# Fitting a helical minibinder to a pyrimidine 5'-nucleotidase

A phenylalanine sits on one of this target's helices, with charged side chains close by, and several binder residues gather around it. The target is a pyrimidine 5'-nucleotidase from a Magnetococcales bacterium, possibly one domain of it, and the binder has 63 residues. Every structure and binding outcome here is a computational prediction, not a measurement.

Target sequence: MVAGYQGVDTWIFDLDRTLYTGPFKWERRAFENFFQYVETHYGVSKEKAAELDKVFSQRSFYLKGWLEELPQFDIQHWWDQIDQVDASDVPVCTLTQKRLHDLPGNKVLFTNGHPSHADKFLKHLGLENHFDEVIAIDENDIRQNRFKPNPDIYHEIIKKMKTTAQKCVMFEDNLHNLETAHNLGMGTVLVNQPDCYRHLDYIHNQKDTFTQWLEEHMK

Starting binder: SYFFFAESDDDEFNDLAFDFWMIFRDFGYYFNTKESLRELLSEFAKKNATDDYEEKLREFFGL

Predicted structure:
Amino acid sequence: MVAGYQGVDTWIFDLDRTLYTGPFKWERRAFENFFQYVETHYGVSKEKAAELDKVFSQRSFYLKGWLEELPQFDIQHWWDQIDQVDASDVPVCTLTQKRLHDLPGNKVLFTNGHPSHADKFLKHLGLENHFDEVIAIDENDIRQNRFKPNPDIYHEIIKKMKTTAQKCVMFEDNLHNLETAHNLGMGTVLVNQPDCYRHLDYIHNQKDTFTQWLEEHMK
Amino acid sequence: SYFFFAESDDDEFNDLAFDFWMIFRDFGYYFNTKESLRELLSEFAKKNATDDYEEKLREFFGL
């Protein structure tokens, strides 16, 4: 039994900044690589790229913005490059491995990351066999707007897992993604964020880390 | 290099500055005044930084 979550049969997890803790050194390297990449290959200065990234990431999913801004943007070439960025220092937690394995019900990884990113990180984290479904986003998905926080892909997950939104709980570090989950009737848990968001009506629970949630709710 | 990537000799500070910058990146439109951003930085520092780094972060971000 999971304390405080009676009737939940499906647990939905973001990957980045949710299933591992900070400091997020690999993400700093990834963003440095991205800004260098767009400068090198598309002549966009790092200053301009940072301005655009801020607009795009606040709008929705940043790669959709880049595909619209640069129609010639070769997203697979970028993904091949980011997959080579060192992530070996991302913390691994054996408690998380054990408790997530023991968590009853459907477990779904739901990331706006690309498929090889999800595979790489699940392998590194020792979570390769912990999920009944892994939902990652390829180029076709991006072009069809099949990514968080678009509710259509949430509905597809609910249908695939043969459940209802009211029996799902979503773990995320991203407010927009949790707002969509709330509006659909899912439970929401915010992790790895400052406490100033806990008053928002679409944040049902907040913990410093996902591991803290596991410790407090699974005994 | 510009302020969105701290490049000091203090790697712990650089990591903290990046982690806070990610909050700007994701949620800046919720916090569009200097006052609200200062409050956000204070909460971030309480969870993630020693007291020494809060003032450094404020200076770095112009808050």
């Amino acid at each position: 039994m999971v304390a405080g979550y009676q009737g939940v049969d499906t647990w939905i997890f973001d990957l980045d900044r949710t299933l591992y803790t900070g400091p997020f050194k690999w993400e700093r390297r990834a963003f440095e690589n991205f800004f260098q990449y767009v400068e090198t290959h598309y002549g966009v200065s790092k200053e301009k790229a940072a301005e655009l990234d801020k607009v795009f990431s606040q709008r929705s999913f940043y790669l959709k913005g880049w595909l619209e801004e640069l129609p010639q943007f070769d997203i697979q070439h970028w993904w091949d490059q980011i997959d080579q960025v060192d992530a070996s220092d991302v913390p691994v937690c054996t408690l998380t491995q054990k408790r997530l394995h023991d968590l009853p019900g459907n477990k779904v990884l739901f990331t706006n990351g690309h498929p090889s990113h999800a595979d790489k990180f699940l392998k590194h984290l020792g979570l390769e066999n912990h999920f009944d479904e892994v939902i990652a986003i390829d180029e076709n998905d991006i072009r069809q707007n099949r990514f968080k926080p678009n509710p259509d892909i949430y509905h597809e997950i609910i249908k695939k897992m043969k459940t209802t939104a009211q029996k799902c709980v979503m773990f995320e570090d991203n407010l927009h993604n949790l707002e969509t989950a709330h509006n659909l009737g899912m439970g929401t848990v915010l992790v790895n964020q400052p406490d100033c968001y806990r008053h928002l009506d679409y944040i049902h629970n907040q913990k410093d880390t996902f591991t803290q949630w596991l410790e407090e709710h699974m005994k | 290099s510009y302020f969105f990537f701290a490049e000091s000799d203090d790697d712990e500070f650089n990591d903290l500055a990046f982690d806070f910058w990610m909050i700007f990146r994701d949620f800046g439109y919720y916090f569009n005044t200097k006052e609200s951003l200062r409050e956000l930085l204070s909460e971030f520092a309480k969870k993630n930084a020693t007291d020494d780094y809060e003032e450094k972060l404020r200076e770095f971000f112009g808050l």

That phenylalanine is the target's F31. The binder's first helix runs across it, from the target's K25 and R28 toward L175 and H176, while its second helix meets the stretch around P194. Each trial makes substitutions in the current lead and is compared with it.

## The charged patch and its neighbors

If the binder is given M22K in trial 1, it will likely bind the target better. In helix 1, methionine packs against the target's R17 and F31. Lysine keeps both contacts and adds a salt bridge to E27, which plausibly outweighs having a positive charge near R17. The binder's D19 also pairs up with R17. This variant becomes the current lead.

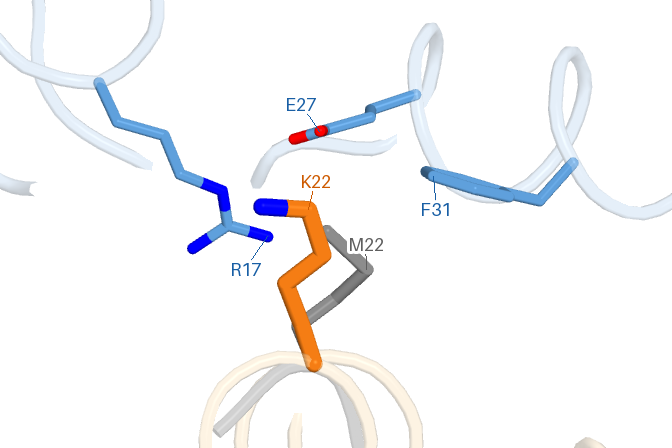
M22K with target residues R17, E27 and F31, showing the old side chain in gray, the new one in orange and the target's residues in blue. The close-ups each come from a single predicted structure, whose polar contacts are dashed; the discussion ignores those that don't recur across predictions.

Given D11E in trial 2, the variant is expected to fall far short of the current lead. D11, early in helix 1, forms salt bridges with the target's K25 and R28, and with glutamate the complex has no reliable modelled arrangement. The charge is unchanged, so I infer that aspartate's shorter reach matters here.

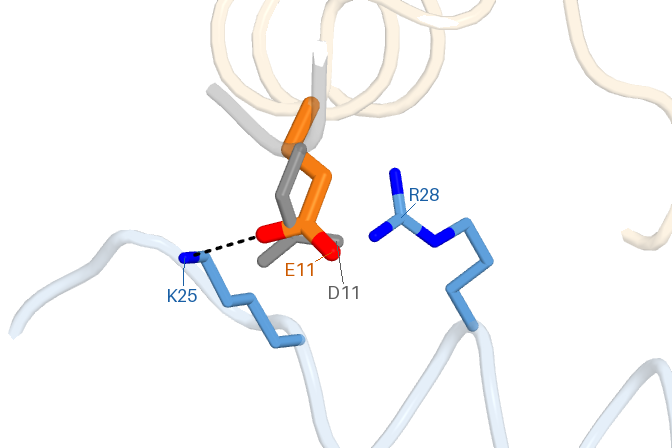
D11E with target residues K25 and R28.

Following K22D and L40Y in trial 3, the binder is predicted to bind much less tightly. It cannot be placed with confidence. K22D puts an acid where lysine pairs with the target's E27, and L40Y adds bulk where helix 2 touches P194. Repulsion from E27 is a reasonable suspect, but the two effects cannot be separated.

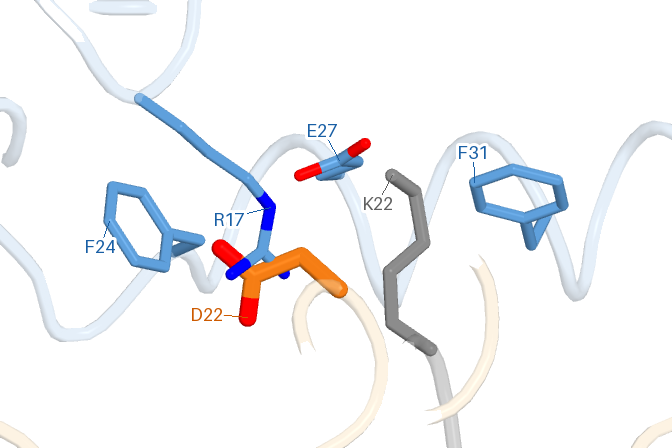
K22D laid onto the earlier design's pose, with target residues R17, F24, E27 and F31.

## The aromatic contacts and the surface around L175

N14W, W21I and F27M in trial 4 may render the binder far less potent than the current lead. Again, no dependable complex emerges. In the lead, N14 only grazes the target's R28, W21 rests on F31 and F35, and the binder's F27 lies against N174, L175 and H176. Removing two rings from helix 1 and adding a large one elsewhere could disrupt the fit in several ways.

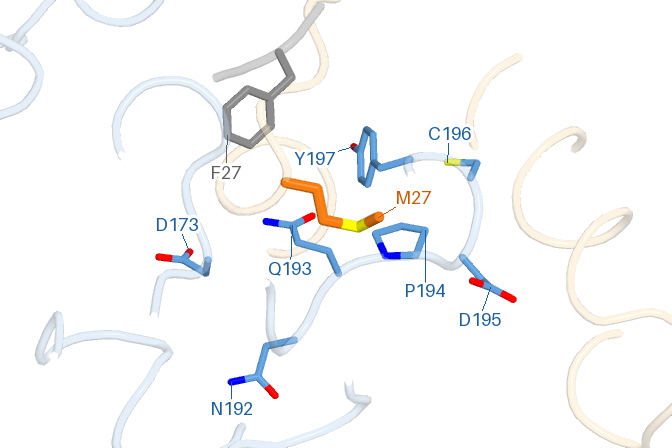
F27M laid onto the earlier design's pose, with target residues D173 and N192 through Y197.

So here's the deal with trial 5, the binder's F31Y: predicted binding is worse. This loop position packs against the target's C196 and Y197 with either ring, so the hydroxyl gains no new partner. Elsewhere, the binder's D15 loses touch with P23, and its R25 loses a backbone hydrogen bond to S57. The local contacts don't explain the drop.

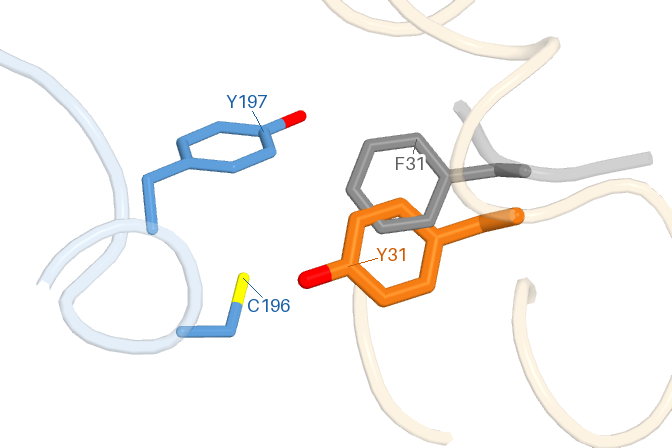
The binder's F31Y with target residues C196 and Y197.

Trial 6's variant, with D19K, F27W and E43R, is modelled as a much weaker binder. D19K gives up the salt bridge to the target's R17 and brings another positive charge to that area. Tryptophan at 27 keeps L175 but trades N174 and H176 for L190, Q193 and Y197. Arginine at 43, in helix 2, keeps C196 and adds a hydrogen bond to D195's backbone. The charge reversal is my guess for the damage, though it is not tested alone.

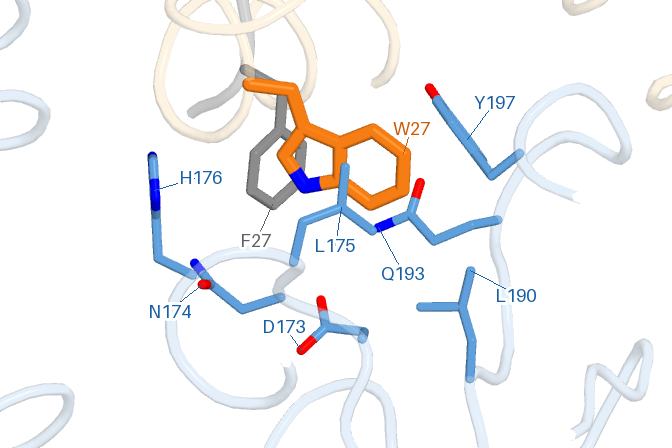
F27W with target residues D173, N174, L175, H176, L190, Q193 and Y197.

If the binder is given F27N and Y29F in trial 7, it will likely bind about as well as before. Asparagine covers less surface than phenylalanine but hydrogen bonds to the backbone of the target's L175. Position 29 loses its hydrogen bond to H176, along with its packing on H176 and Q58. A gain and a loss may be cancelling, and the current lead stays.

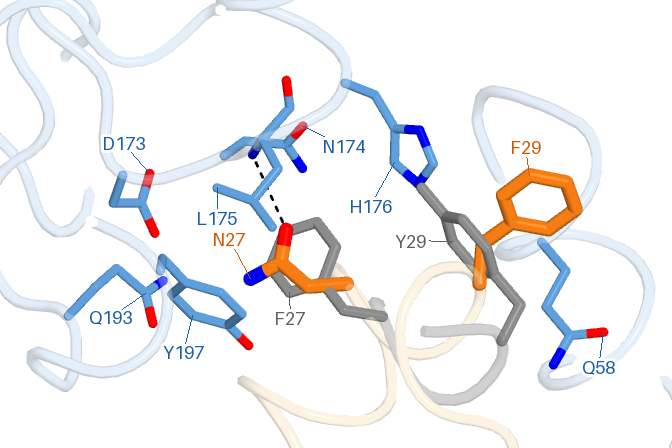
F27N and Y29F with target residues Q58, D173, N174, L175, H176, Q193 and Y197.

Given F27N and Y30L in trial 8, the variant is expected to surpass the current lead. N27 again bonds to the target's L175 backbone and now also to Q193. At the end of helix 1, leucine gives up tyrosine's contact with L200 and hydrogen bond to Y202, packing instead on L175 and Y197. Smaller side chains may nest better together here. Compared with trial 7, the benefit could come from Y30L, from retaining Y29, or both. Both substitutions are carried forward.

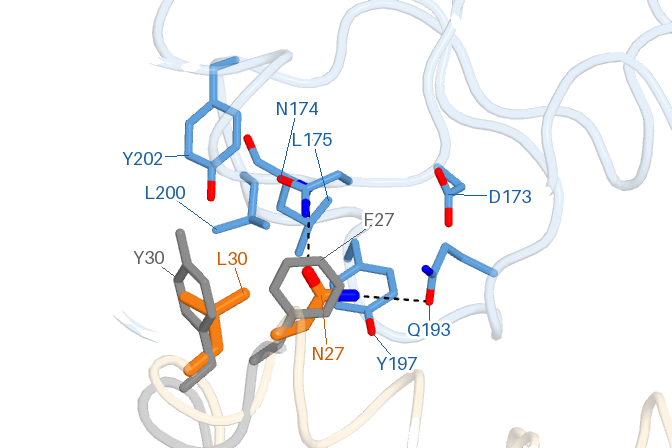
F27N and Y30L with target residues D173, N174, L175, Q193, Y197, L200 and Y202.

## Around P194 and Y197

Following G28K, F31H and K47F in trial 9, the binder is predicted to bind more tightly. Lysine at 28 reaches the target's Q58, where glycine has no steady contact. Histidine at 31 lets go of C196 but both packs on and hydrogen bonds to Y197. In helix 2, position 47 exchanges a salt bridge with D208 for packing across N192, Q193, P194 and D208. The binder's Y29 also gains a hydrogen bond to Y202, while N27 loses its bond to Q193. Any of the substitutions could be helping, and all three enter the current lead.

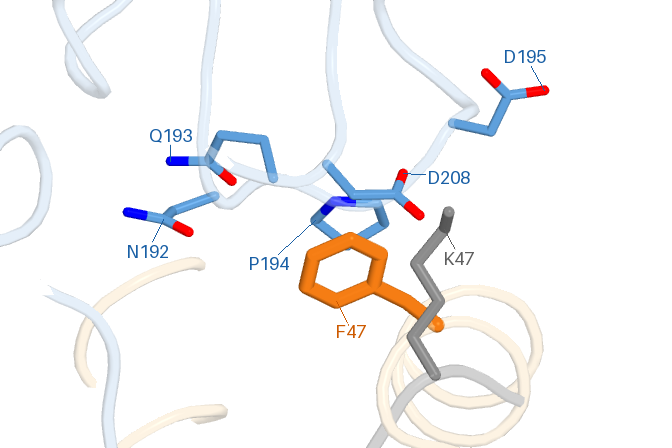
K47F with target residues N192, Q193, P194, D195 and D208.

I23A and D52E in trial 10 may leave the binder less potent than the current lead. I23, in helix 1, packs on the target's P194, and alanine no longer does. Position 52, in helix 3, stays off the interface with either acid. The lost nonpolar contact is the likelier cause, although an indirect effect of D52E remains possible.

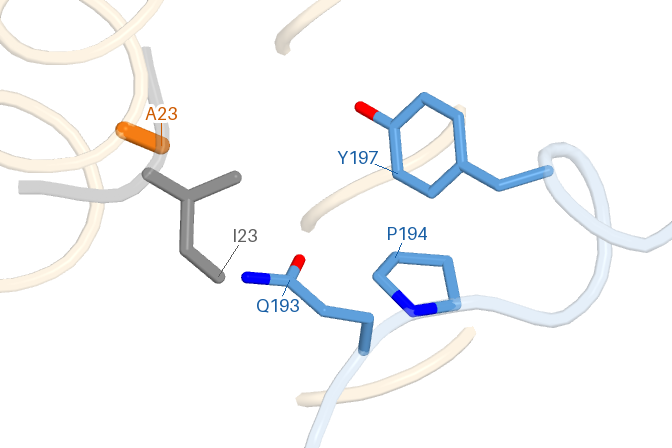
I23A with target residues Q193, P194 and Y197.

## Across helix 1 and the N-terminal loop

Here's the deal with F5H, R25Y and N27A in trial 11: the variant is predicted to bind worse. Histidine at loop position 5 loses phenylalanine's packing on the target's F31, E32 and F35. Tyrosine at 25 only brushes D53, whereas arginine forms a salt bridge with it and packs on F31 and S57. Alanine at 27 keeps Y197 but loses L175. The binder's F3 moves onto F35 and A50, apparently without making up for these combined losses.

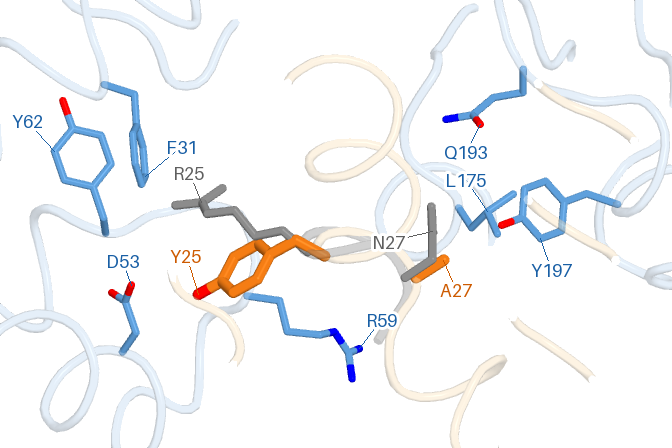
R25Y and N27A with target residues F31, D53, R59, Y62, L175, Q193 and Y197.

The binder's F24Y variant in trial 12, modelled with the target, is seemingly no different as a binder. Neither ring makes steady contact from this helix 1 position, so the hydroxyl presumably has little to gain or disturb. It is not carried forward.

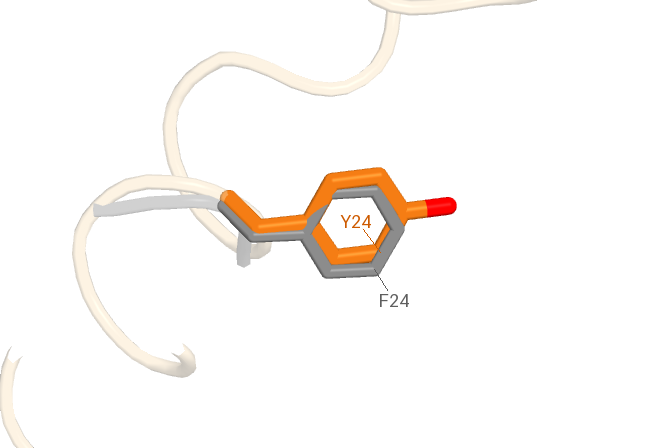
The binder's F24Y, with no target residue close enough to be drawn.

If the binder is given W21R, N27Y and E43V in trial 13, it will likely bind far worse. Arginine at 21 loses tryptophan's contact with the target's F31. Tyrosine at 27 keeps Y197 but not L175, and valine at 43 shifts from C196 to P194. The binder's K22 also comes off the target's F31, and D11 loses its salt bridge to K25. This suggests a wider loosening of helix 1, which cannot be pinned on one substitution.

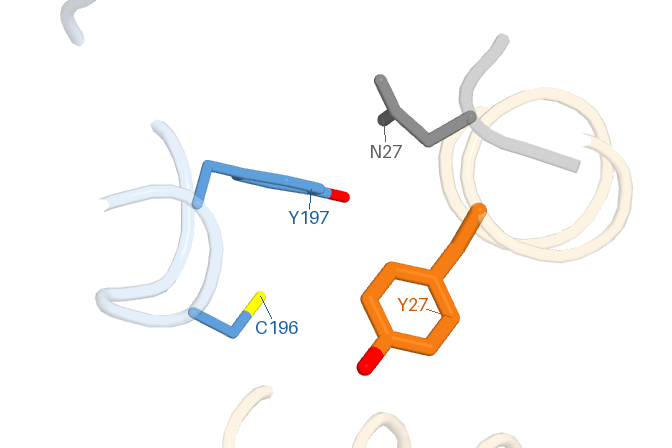
N27Y with target residues C196 and Y197, the old binder laid onto the new pose.

Given F13E, N14L and A49G in trial 14, the variant is expected to roughly equal the current lead. Position 13 in helix 1 and position 49 in a loop make no steady contact before or after. Leucine at 14 packs on the target's R28, which asparagine only skims, and the binder's F4 and F5 swap some partners. The extra packing brings no evident net benefit, so the lead is unchanged.

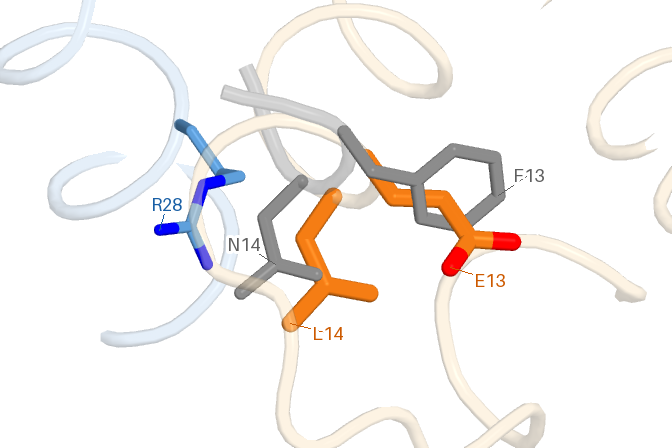
N14L and F13E with target residue R28.

Following F4N, F18E and Y29F in trial 15, the binder is predicted to bind much less tightly. No trustworthy placement is found. In the lead, F4 packs on the target's F35 and A50, F18 on E27, R28 and F31, and Y29 touches H176 and hydrogen bonds to Y202. F18E looks especially costly because it replaces a ring with an acid beside the target's E27, but that is an inference from a combined change.

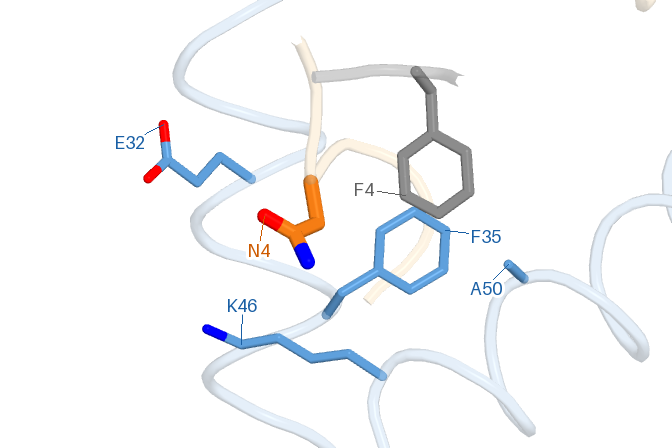
F4N laid onto the earlier design's pose, with target residues E32, F35, K46 and A50.

## The whole interface

The best design overall comes from trial 9 and carries M22K, F27N, G28K, Y30L, F31H and K47F. It is predicted to bind far better than the starting binder, with a confidently modelled interface.

Final binder: SYFFFAESDDDEFNDLAFDFWKIFRDNKYLHNTKESLRELLSEFAKFNATDDYEEKLREFFGL

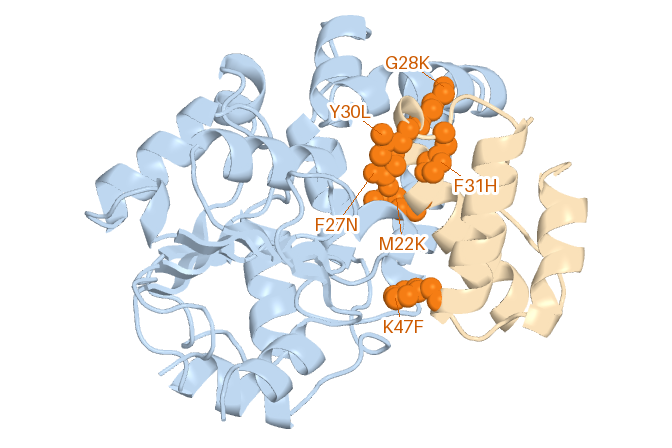
The whole final complex, with the target in pale blue, the binder in pale orange and the side chains that differ from the start as orange spheres.

At the charged patch, the predictions favor aspartate at binder position 11 and lysine at 22, the two preferences here tested singly. The final model also pairs D15 with the target's K25 and R28, D19 with R17, and R25 with D53. Around the target's F31 and F35, the predictions favor keeping the binder's aromatic F4, F5, F18 and W21, though that evidence comes from combined substitutions.

Toward the target's L175, P194 and Y197, the favored combination is compact N27 and L30, hydrogen-bonding Y29 and H31, and nonpolar I23 and F47, with K28 reaching Q58. Binder positions 13, 24 and 49 appear tolerant of the changes tried. The predictions argue against lengthening D11, placing tyrosine at 31, reversing paired charges, shrinking I23, or putting polar side chains in place of the rings that cover the target's F31.